Designing a minibinder against a Hymenobacter sulfurtransferase

An exposed face of β-strands is a mixed chemical surface: aromatic and aliphatic side chains that favor burial lie beside polar and charged groups that need water or a partner. A binder has to cover the first kind without stranding the second. Here the target is a rhodanese-related sulfurtransferase from Hymenobacter, possibly a single domain of it, and the binder is a helical protein of 72 residues.

Target sequence: MEILAWLQAWYVARCDGEWEFREGIKLLSVSNPGWSVEINVSDTPLEDARIPLTQFHQSATDWYGYFLEDALFVGSGDPAKLEIILQVFRSLIEDSLPVASSATGS

Starting binder: SRRLLARFIEQLKEMDDEDFREAAELLSEALENGGDEEEFDEIAKEYVEKNPALLVVQTAVQTLYRTEFLNQ

Every structure and every effect on binding described here comes from computation, and none from experiment.

At the start, binder helix 4 lies across the strands, meeting target W63, F67 and V74. Helix 1 reaches target R50, L53 and E69, while binder M15 and F20 sit against target L53 and Q55. Each trial mutates the working design, the best so far, and is compared with it. Mutations always refer to the binder.

Trial 1. R7F/A53G/L55Y ranks worse. The variant has no reliable placement on the target, so only the old contacts can guide us. Binder R7 had a salt bridge to target E69, which phenylalanine cannot make, and binder A53 and L55 both touched target W63. Any of the three mutations could be responsible.

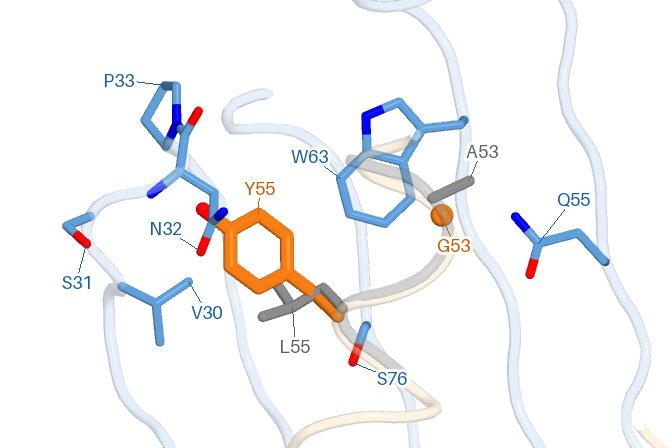
L55Y and A53G, laid onto the earlier design's pose near target V30, W63 and S76, with old side chains gray, new ones orange and target residues blue. Only one of the repeated predictions is pictured each time, with dashes for its possible hydrogen bonds; the discussion ignores those that don't recur across predictions.

Trial 2. L55M ranks about the same and is not kept. In helix 4, methionine retains leucine's contacts with target V30, W63 and S76 and adds target N32. Meanwhile binder A53 loses target H57, and binder V56 loses target S76. The two similarly sized hydrophobic side chains appear interchangeable here.

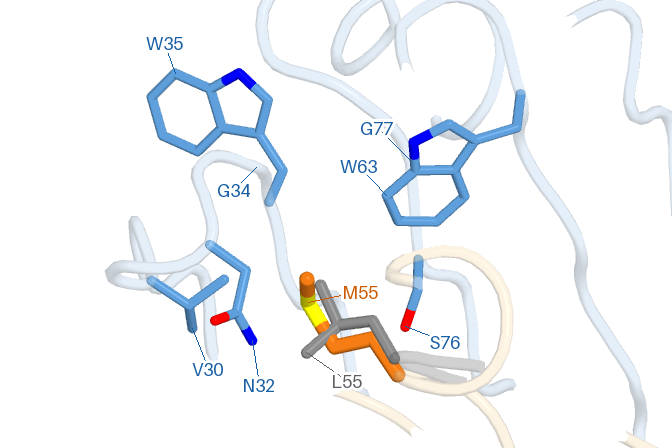
L55M with target V30, N32, W63 and S76.

Trial 3. L4Y/P52R/Q58L gives a predicted loss. Binder L4 lay against target E69 and D70, binder P52 rested on target W63, and binder Q58 had no consistent partner. A long, charged arginine may be a poor substitute for a compact ring beside tryptophan, but the variant's position is too uncertain to single out a cause.

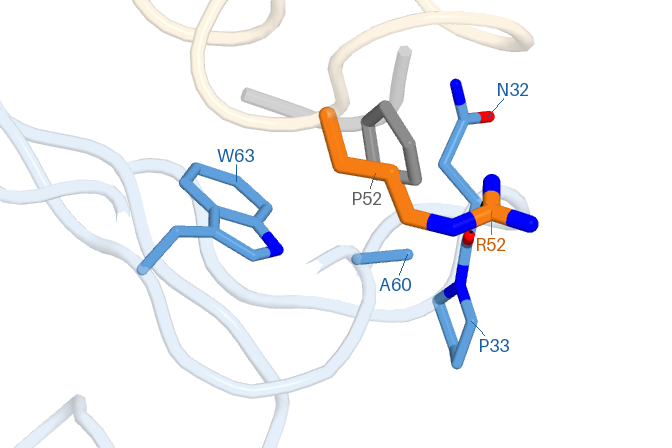
P52R near target N32, P33, A60 and W63.

Trial 4. F8M ranks worse. In helix 1, binder F8 met target F67, one aromatic ring against another, and with methionine the model finds no dependable arrangement of the complex. Since methionine is also hydrophobic, the ring's flat, rigid shape probably matters.

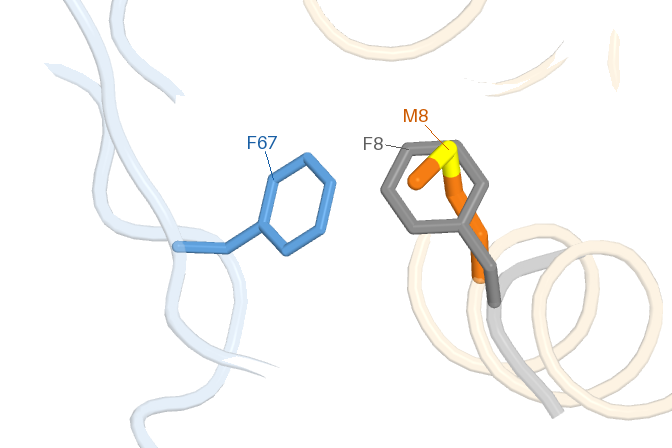
F8M, laid onto the earlier design's pose beside target F67.

Trial 5. V56H comes out as a predicted loss. Binder V56, on helix 4, sat among target L53, F67 and S76. No trustworthy binding geometry emerges with histidine, whose polar ring is plausibly hard to bury in these largely hydrophobic surroundings.

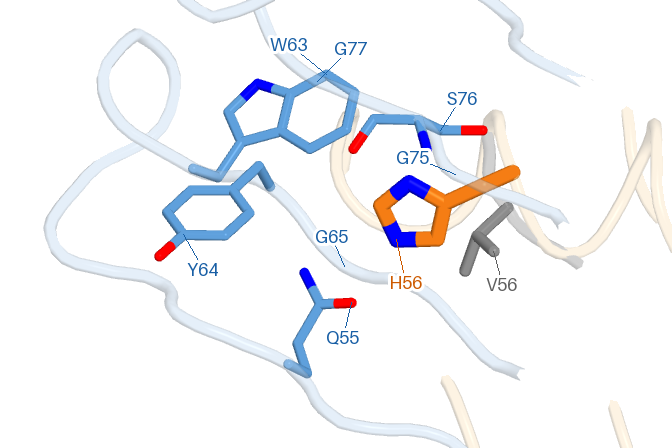
V56H, laid onto the earlier design's pose near target Q55, G65, G75 and S76.

Trial 6. With L4Q/F20Y/P52A/A60L, the design ranks worse. Its docking is uncertain, and every mutation disturbs an existing contact: binder L4 with target E69 and D70, F20 with target L53 and Q55, P52 with target W63, and A60 with target F67. Leucine might crowd that last ring, though its effect is not isolated.

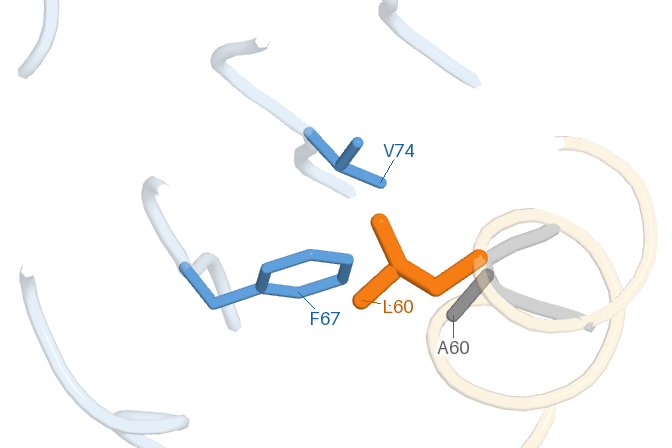
A60L, laid onto the earlier design's pose near target F67 and V74.

Trial 7. V56Y ranks worse. As with histidine, the complex cannot be modelled with confidence once a ring replaces the valine between target L53, F67 and S76. Together, the two results suggest a space that is too shallow or narrow for an aromatic side chain.

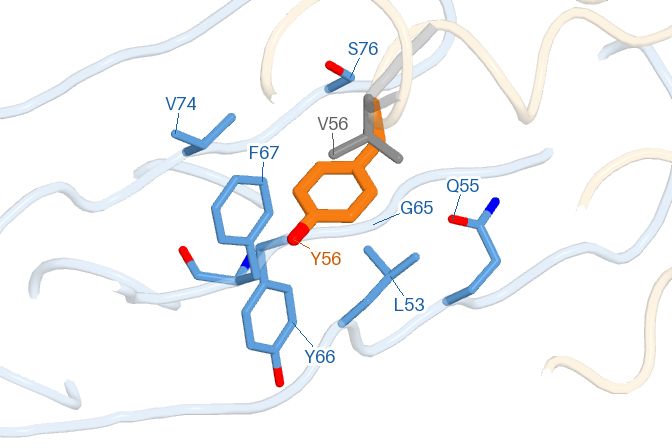
V56Y, laid onto the earlier design's pose among target L53, F67, V74 and S76.

Trial 8. R7N/F20Q/P52G/A53M is a predicted loss. The variant gives up the arginine paired with target E69, the ring against target L53, and both small residues beside target W63. Glycine may also loosen helix 4. With no settled placement to inspect, these possibilities cannot be separated.

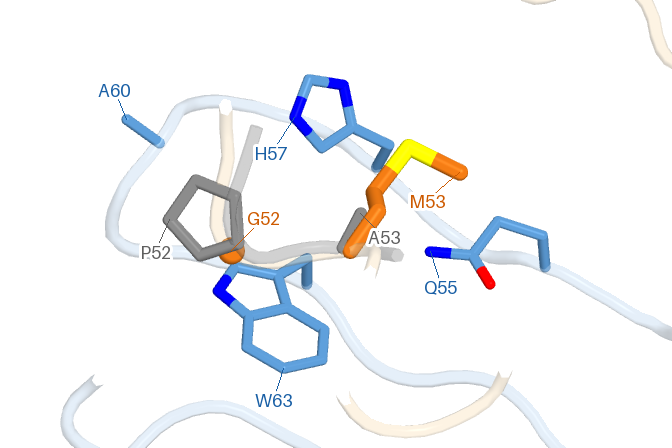
A53M and P52G, laid onto the earlier design's pose near target H57, A60 and W63.

Trial 9. F20M ranks worse. Binder F20 reached from helix 2 to target L53 and Q55, and the methionine variant has no convincing bound position. The broad ring may cover this patch, or brace the binder's own helices, better than a flexible chain can.

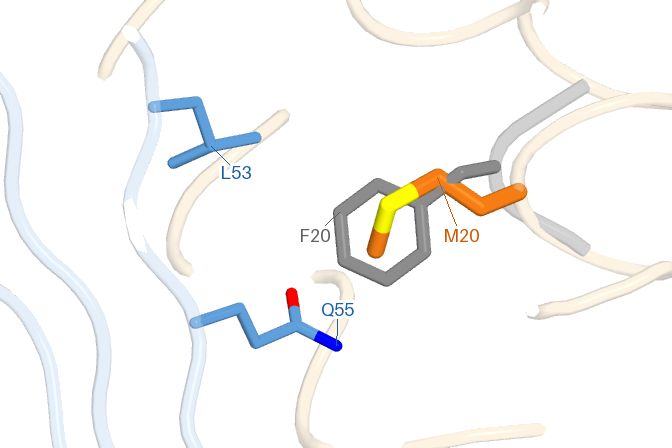
F20M with target L53 and Q55.

Trial 10. L4P ranks better and becomes the working design. Proline touches target E69 and D70 just as leucine did, so the contacts do not explain the result. Proline is often tolerated in a helix's first turn, and may help to fix the start of helix 1.

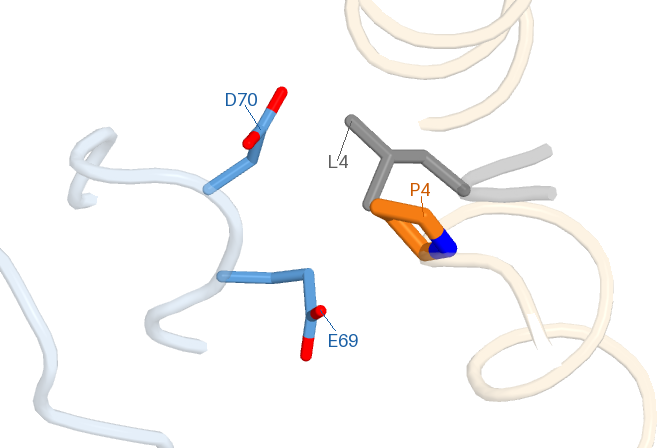
L4P with target E69 and D70.

Trial 11. P4D/F8Y/D17E/V56A brings a large predicted loss. No credible complex results. Aspartate would put a negative charge beside target E69 and D70, tyrosine would bring a hydroxyl toward target L53 and F67, and alanine would fill less of the space next to those same two residues. Binder D17, in a loop, had only grazed target H57. Several penalties may be adding up.

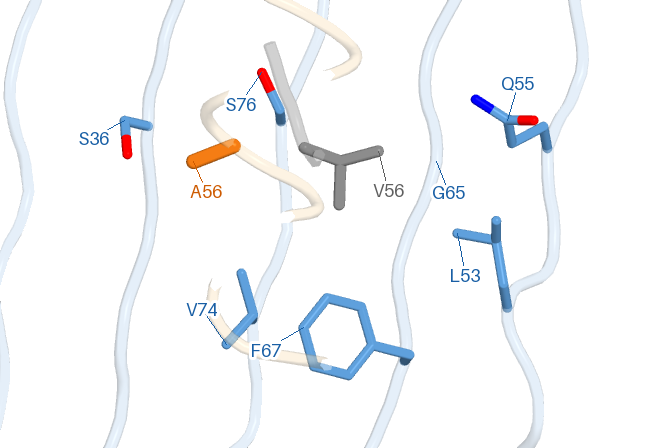
V56A near target L53, F67, V74 and S76.

Trial 12. A53Y is a predicted gain and is carried forward. In the working design, this helix 4 alanine touched only target W63. Tyrosine lies against both target H57 and W63, and makes a hydrogen bond involving backbone with target Q55. The wider coverage apparently outweighs the loss of contact between binder M15 and target Q55, and between binder P52 and target W63.

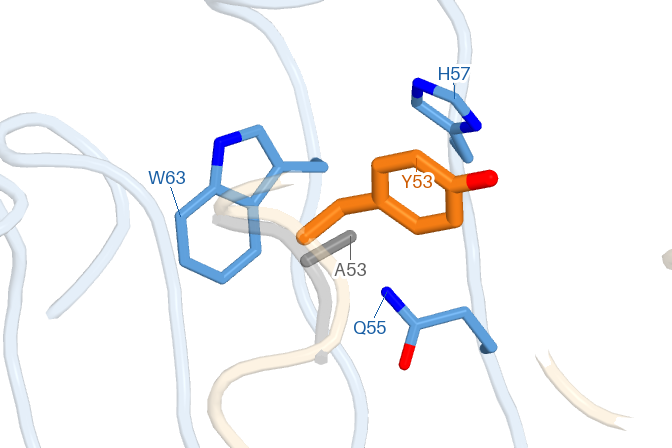
A53Y with target Q55, H57 and W63.

Trial 13. R7D ranks worse. Arginine formed a salt bridge with target E69 while lying against the like-charged target R50. Aspartate might seem a natural partner for R50, but it only brushes that residue, and the salt bridge is gone. Reach and pairing with E69 seem to count for more than relieving the repulsion.

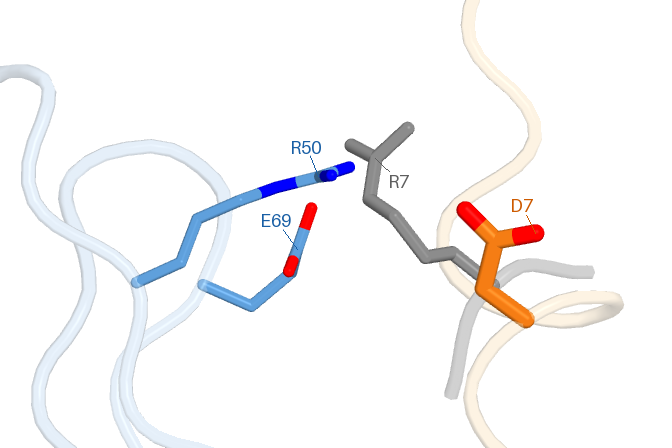
R7D with target R50 and E69.

Trial 14. F8V/L12W/F20W ranks far worse. Binder V8 keeps target F67 and meets E69 but loses L53. Binder W12 now leans on target L53, which leucine hardly reached, while W20 keeps that residue and loses target Q55. Binder L64 also leaves target E69. New contacts, including a hydrogen bond from binder T63 to target E38, do not compensate. Losing both phenylalanines is a plausible cause, given trials 4 and 9, but W12 may contribute.

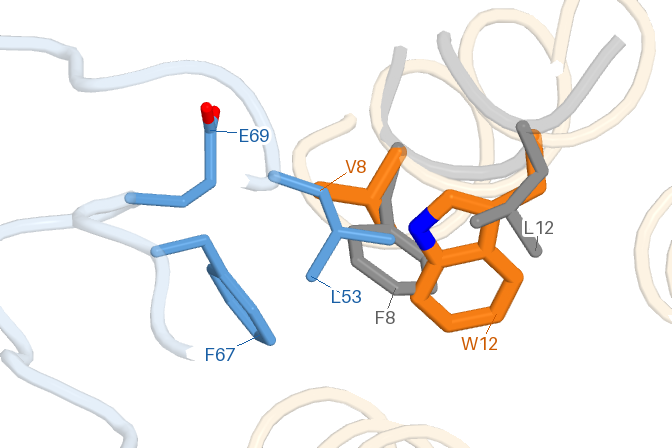
F8V and L12W with target L53, F67 and E69.

Trial 15. V56I ranks better and joins the working design. Isoleucine keeps valine's contacts with target L53 and F67 and extends to target V74, G75 and S76. Along the same helix, binder T59 gains a hydrogen bond to target S76, and binder T63 one to target E38. One extra carbon seems to fill the space while preserving the branched, nonpolar character that histidine and tyrosine lacked.

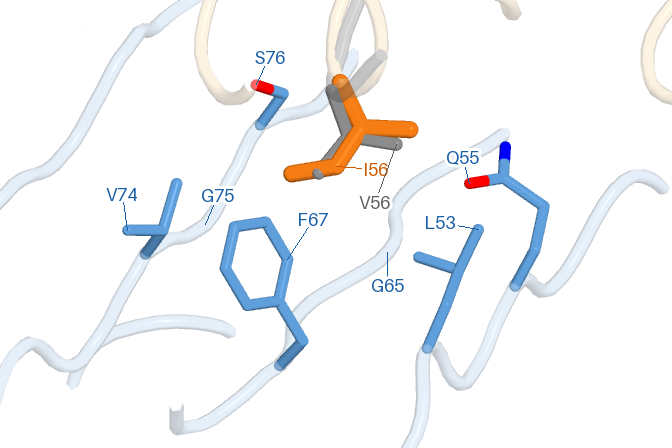
V56I among target L53, F67, V74, G75 and S76.

Trial 16. P4L/A24G/L55A yields a predicted loss. Binder A55 retains target W63 but no longer reaches V30 or S76, and binder T59 loses its hydrogen bonds to target S36 and S76. Position 4 keeps its partners, although the favorable mutation of trial 10 is undone. Position 24 has no steady target contact either way, but glycine could weaken helix 2. All three may play a part.

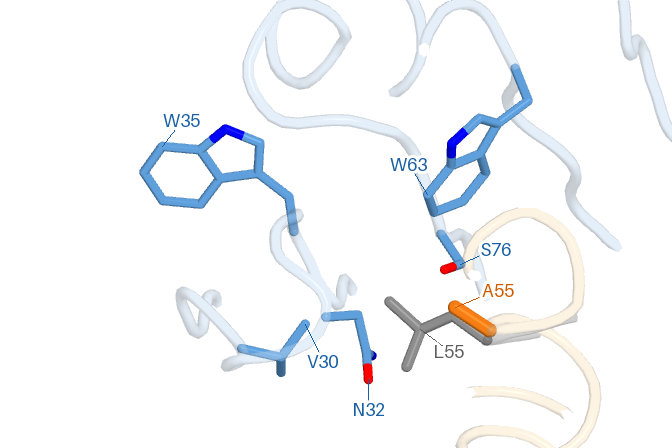
L55A with target V30, N32, W63 and S76.

Trial 17. M15Q/Y53A/T59I/T67R ranks better, and all four mutations are kept. Binder T67 merely touched target D70, whereas arginine forms a salt bridge with it, hydrogen-bonds to its backbone and reaches target L72. Binder I59 trades threonine's hydrogen bonds for nonpolar contact with target S36, still touching E38 and V74, and binder I56 adds target G65 and Y66. Binder Q15 stays against target L53. Binder A53 loses the bond to target Q55 but keeps H57 and W63. The new charge pair is an attractive explanation, though unproven, and tyrosine at 53 is evidently dispensable in this combination.

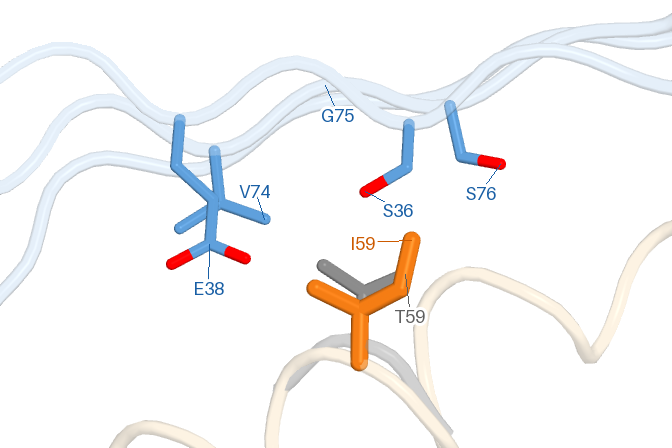
T59I with target S36, E38 and V74.

Trial 18. Q11S/E42A/L55M gives a predicted gain and becomes the working design. Binder S11 still touches target P52 but lacks glutamine's hydrogen bond to the backbone of target L53. Binder Q15 now makes that bond, and another to target Q55, perhaps because the shorter serine leaves it room. Binder M55 has the same partners as leucine, target V30, N32 and W63, echoing the neutral result of trial 2. Position 42, on helix 3, has no regular contact with the target, so any effect there is probably indirect.

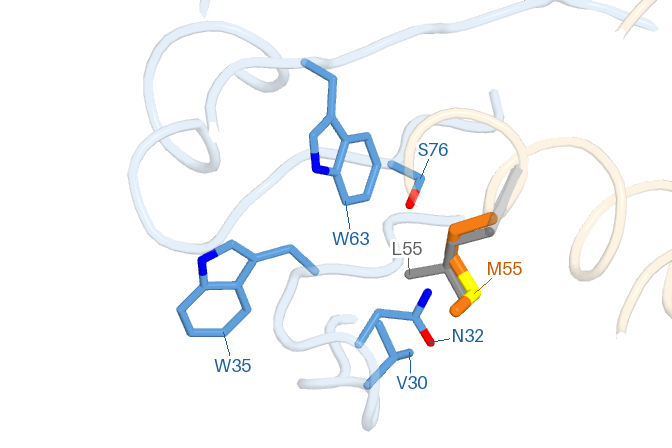
L55M with target V30, N32 and W63.

Trial 19. L12V/M55T/A60G ranks better and is adopted. Binder T55 gives up target V30, keeps W63 and adds a hydrogen bond to target N32. Binder G60 scarcely reaches target F67, which alanine touched. Binder V12, although smaller than leucine, makes fuller contact with target L53, and binder F8 and S11 gain contact with that residue too. Smaller side chains may let the helices settle more closely, but no single mutation can be credited.

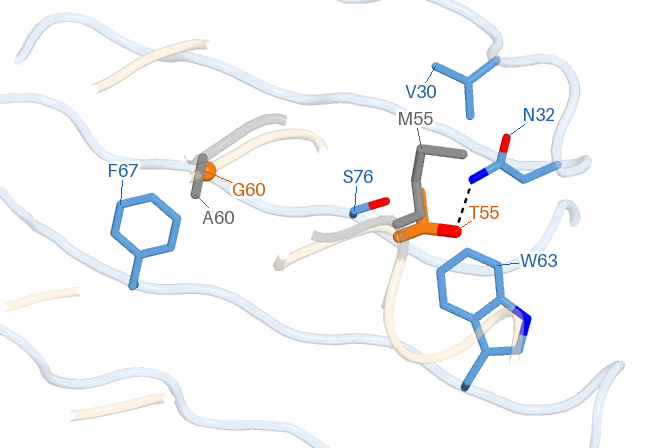
M55T and A60G with target N32, W63 and F67.

The design from trial 19 is the best overall. It ranks far better than the start, and its interface is predicted with confidence.

Final binder: SRRPLARFIESVKEQDDEDFREAAELLSEALENGGDEEEFDAIAKEYVEKNPALTIVQIGVQTLYRREFLNQ

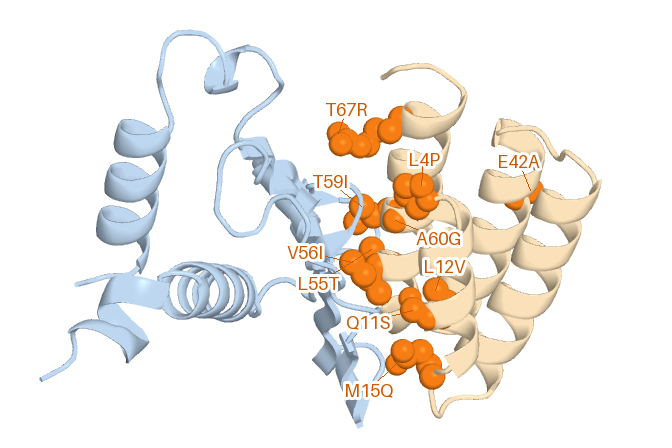
The whole final complex, with the target pale blue, the binder pale orange and side chains that differ from the start as orange spheres.

The predictions favor a hydrophobic center built around target L53 and F67. Binder position 56 does best with isoleucine, a branched aliphatic side chain, and positions 8 and 20 with phenylalanine. Proline is favored at position 4, possibly for the binder's own shape. Target W63 is covered by binder P52, A53 and T55, with some latitude: tyrosine is also accommodated at 53, and leucine or methionine at 55.

Around that center, the predictions favor polar side chains that reach a partner. Binder R7 pairs with target E69, R67 with target D70, Q15 with target Q55 and the backbone of target L53, and T55 with target N32. In the final model, binder D17, Q58 and T63 also hydrogen-bond to target H57, N32 and E38, respectively. Of these, only position 7 is tested by a lone mutation that removes the pairing. Small residues at binder positions 11, 12 and 60, and isoleucine at 59, are likewise supported only in combination.

The clearest things to avoid, by these predictions, are histidine or tyrosine at binder position 56, methionine in place of either F8 or F20, and aspartate at position 7, where it forfeits the salt bridge to target E69.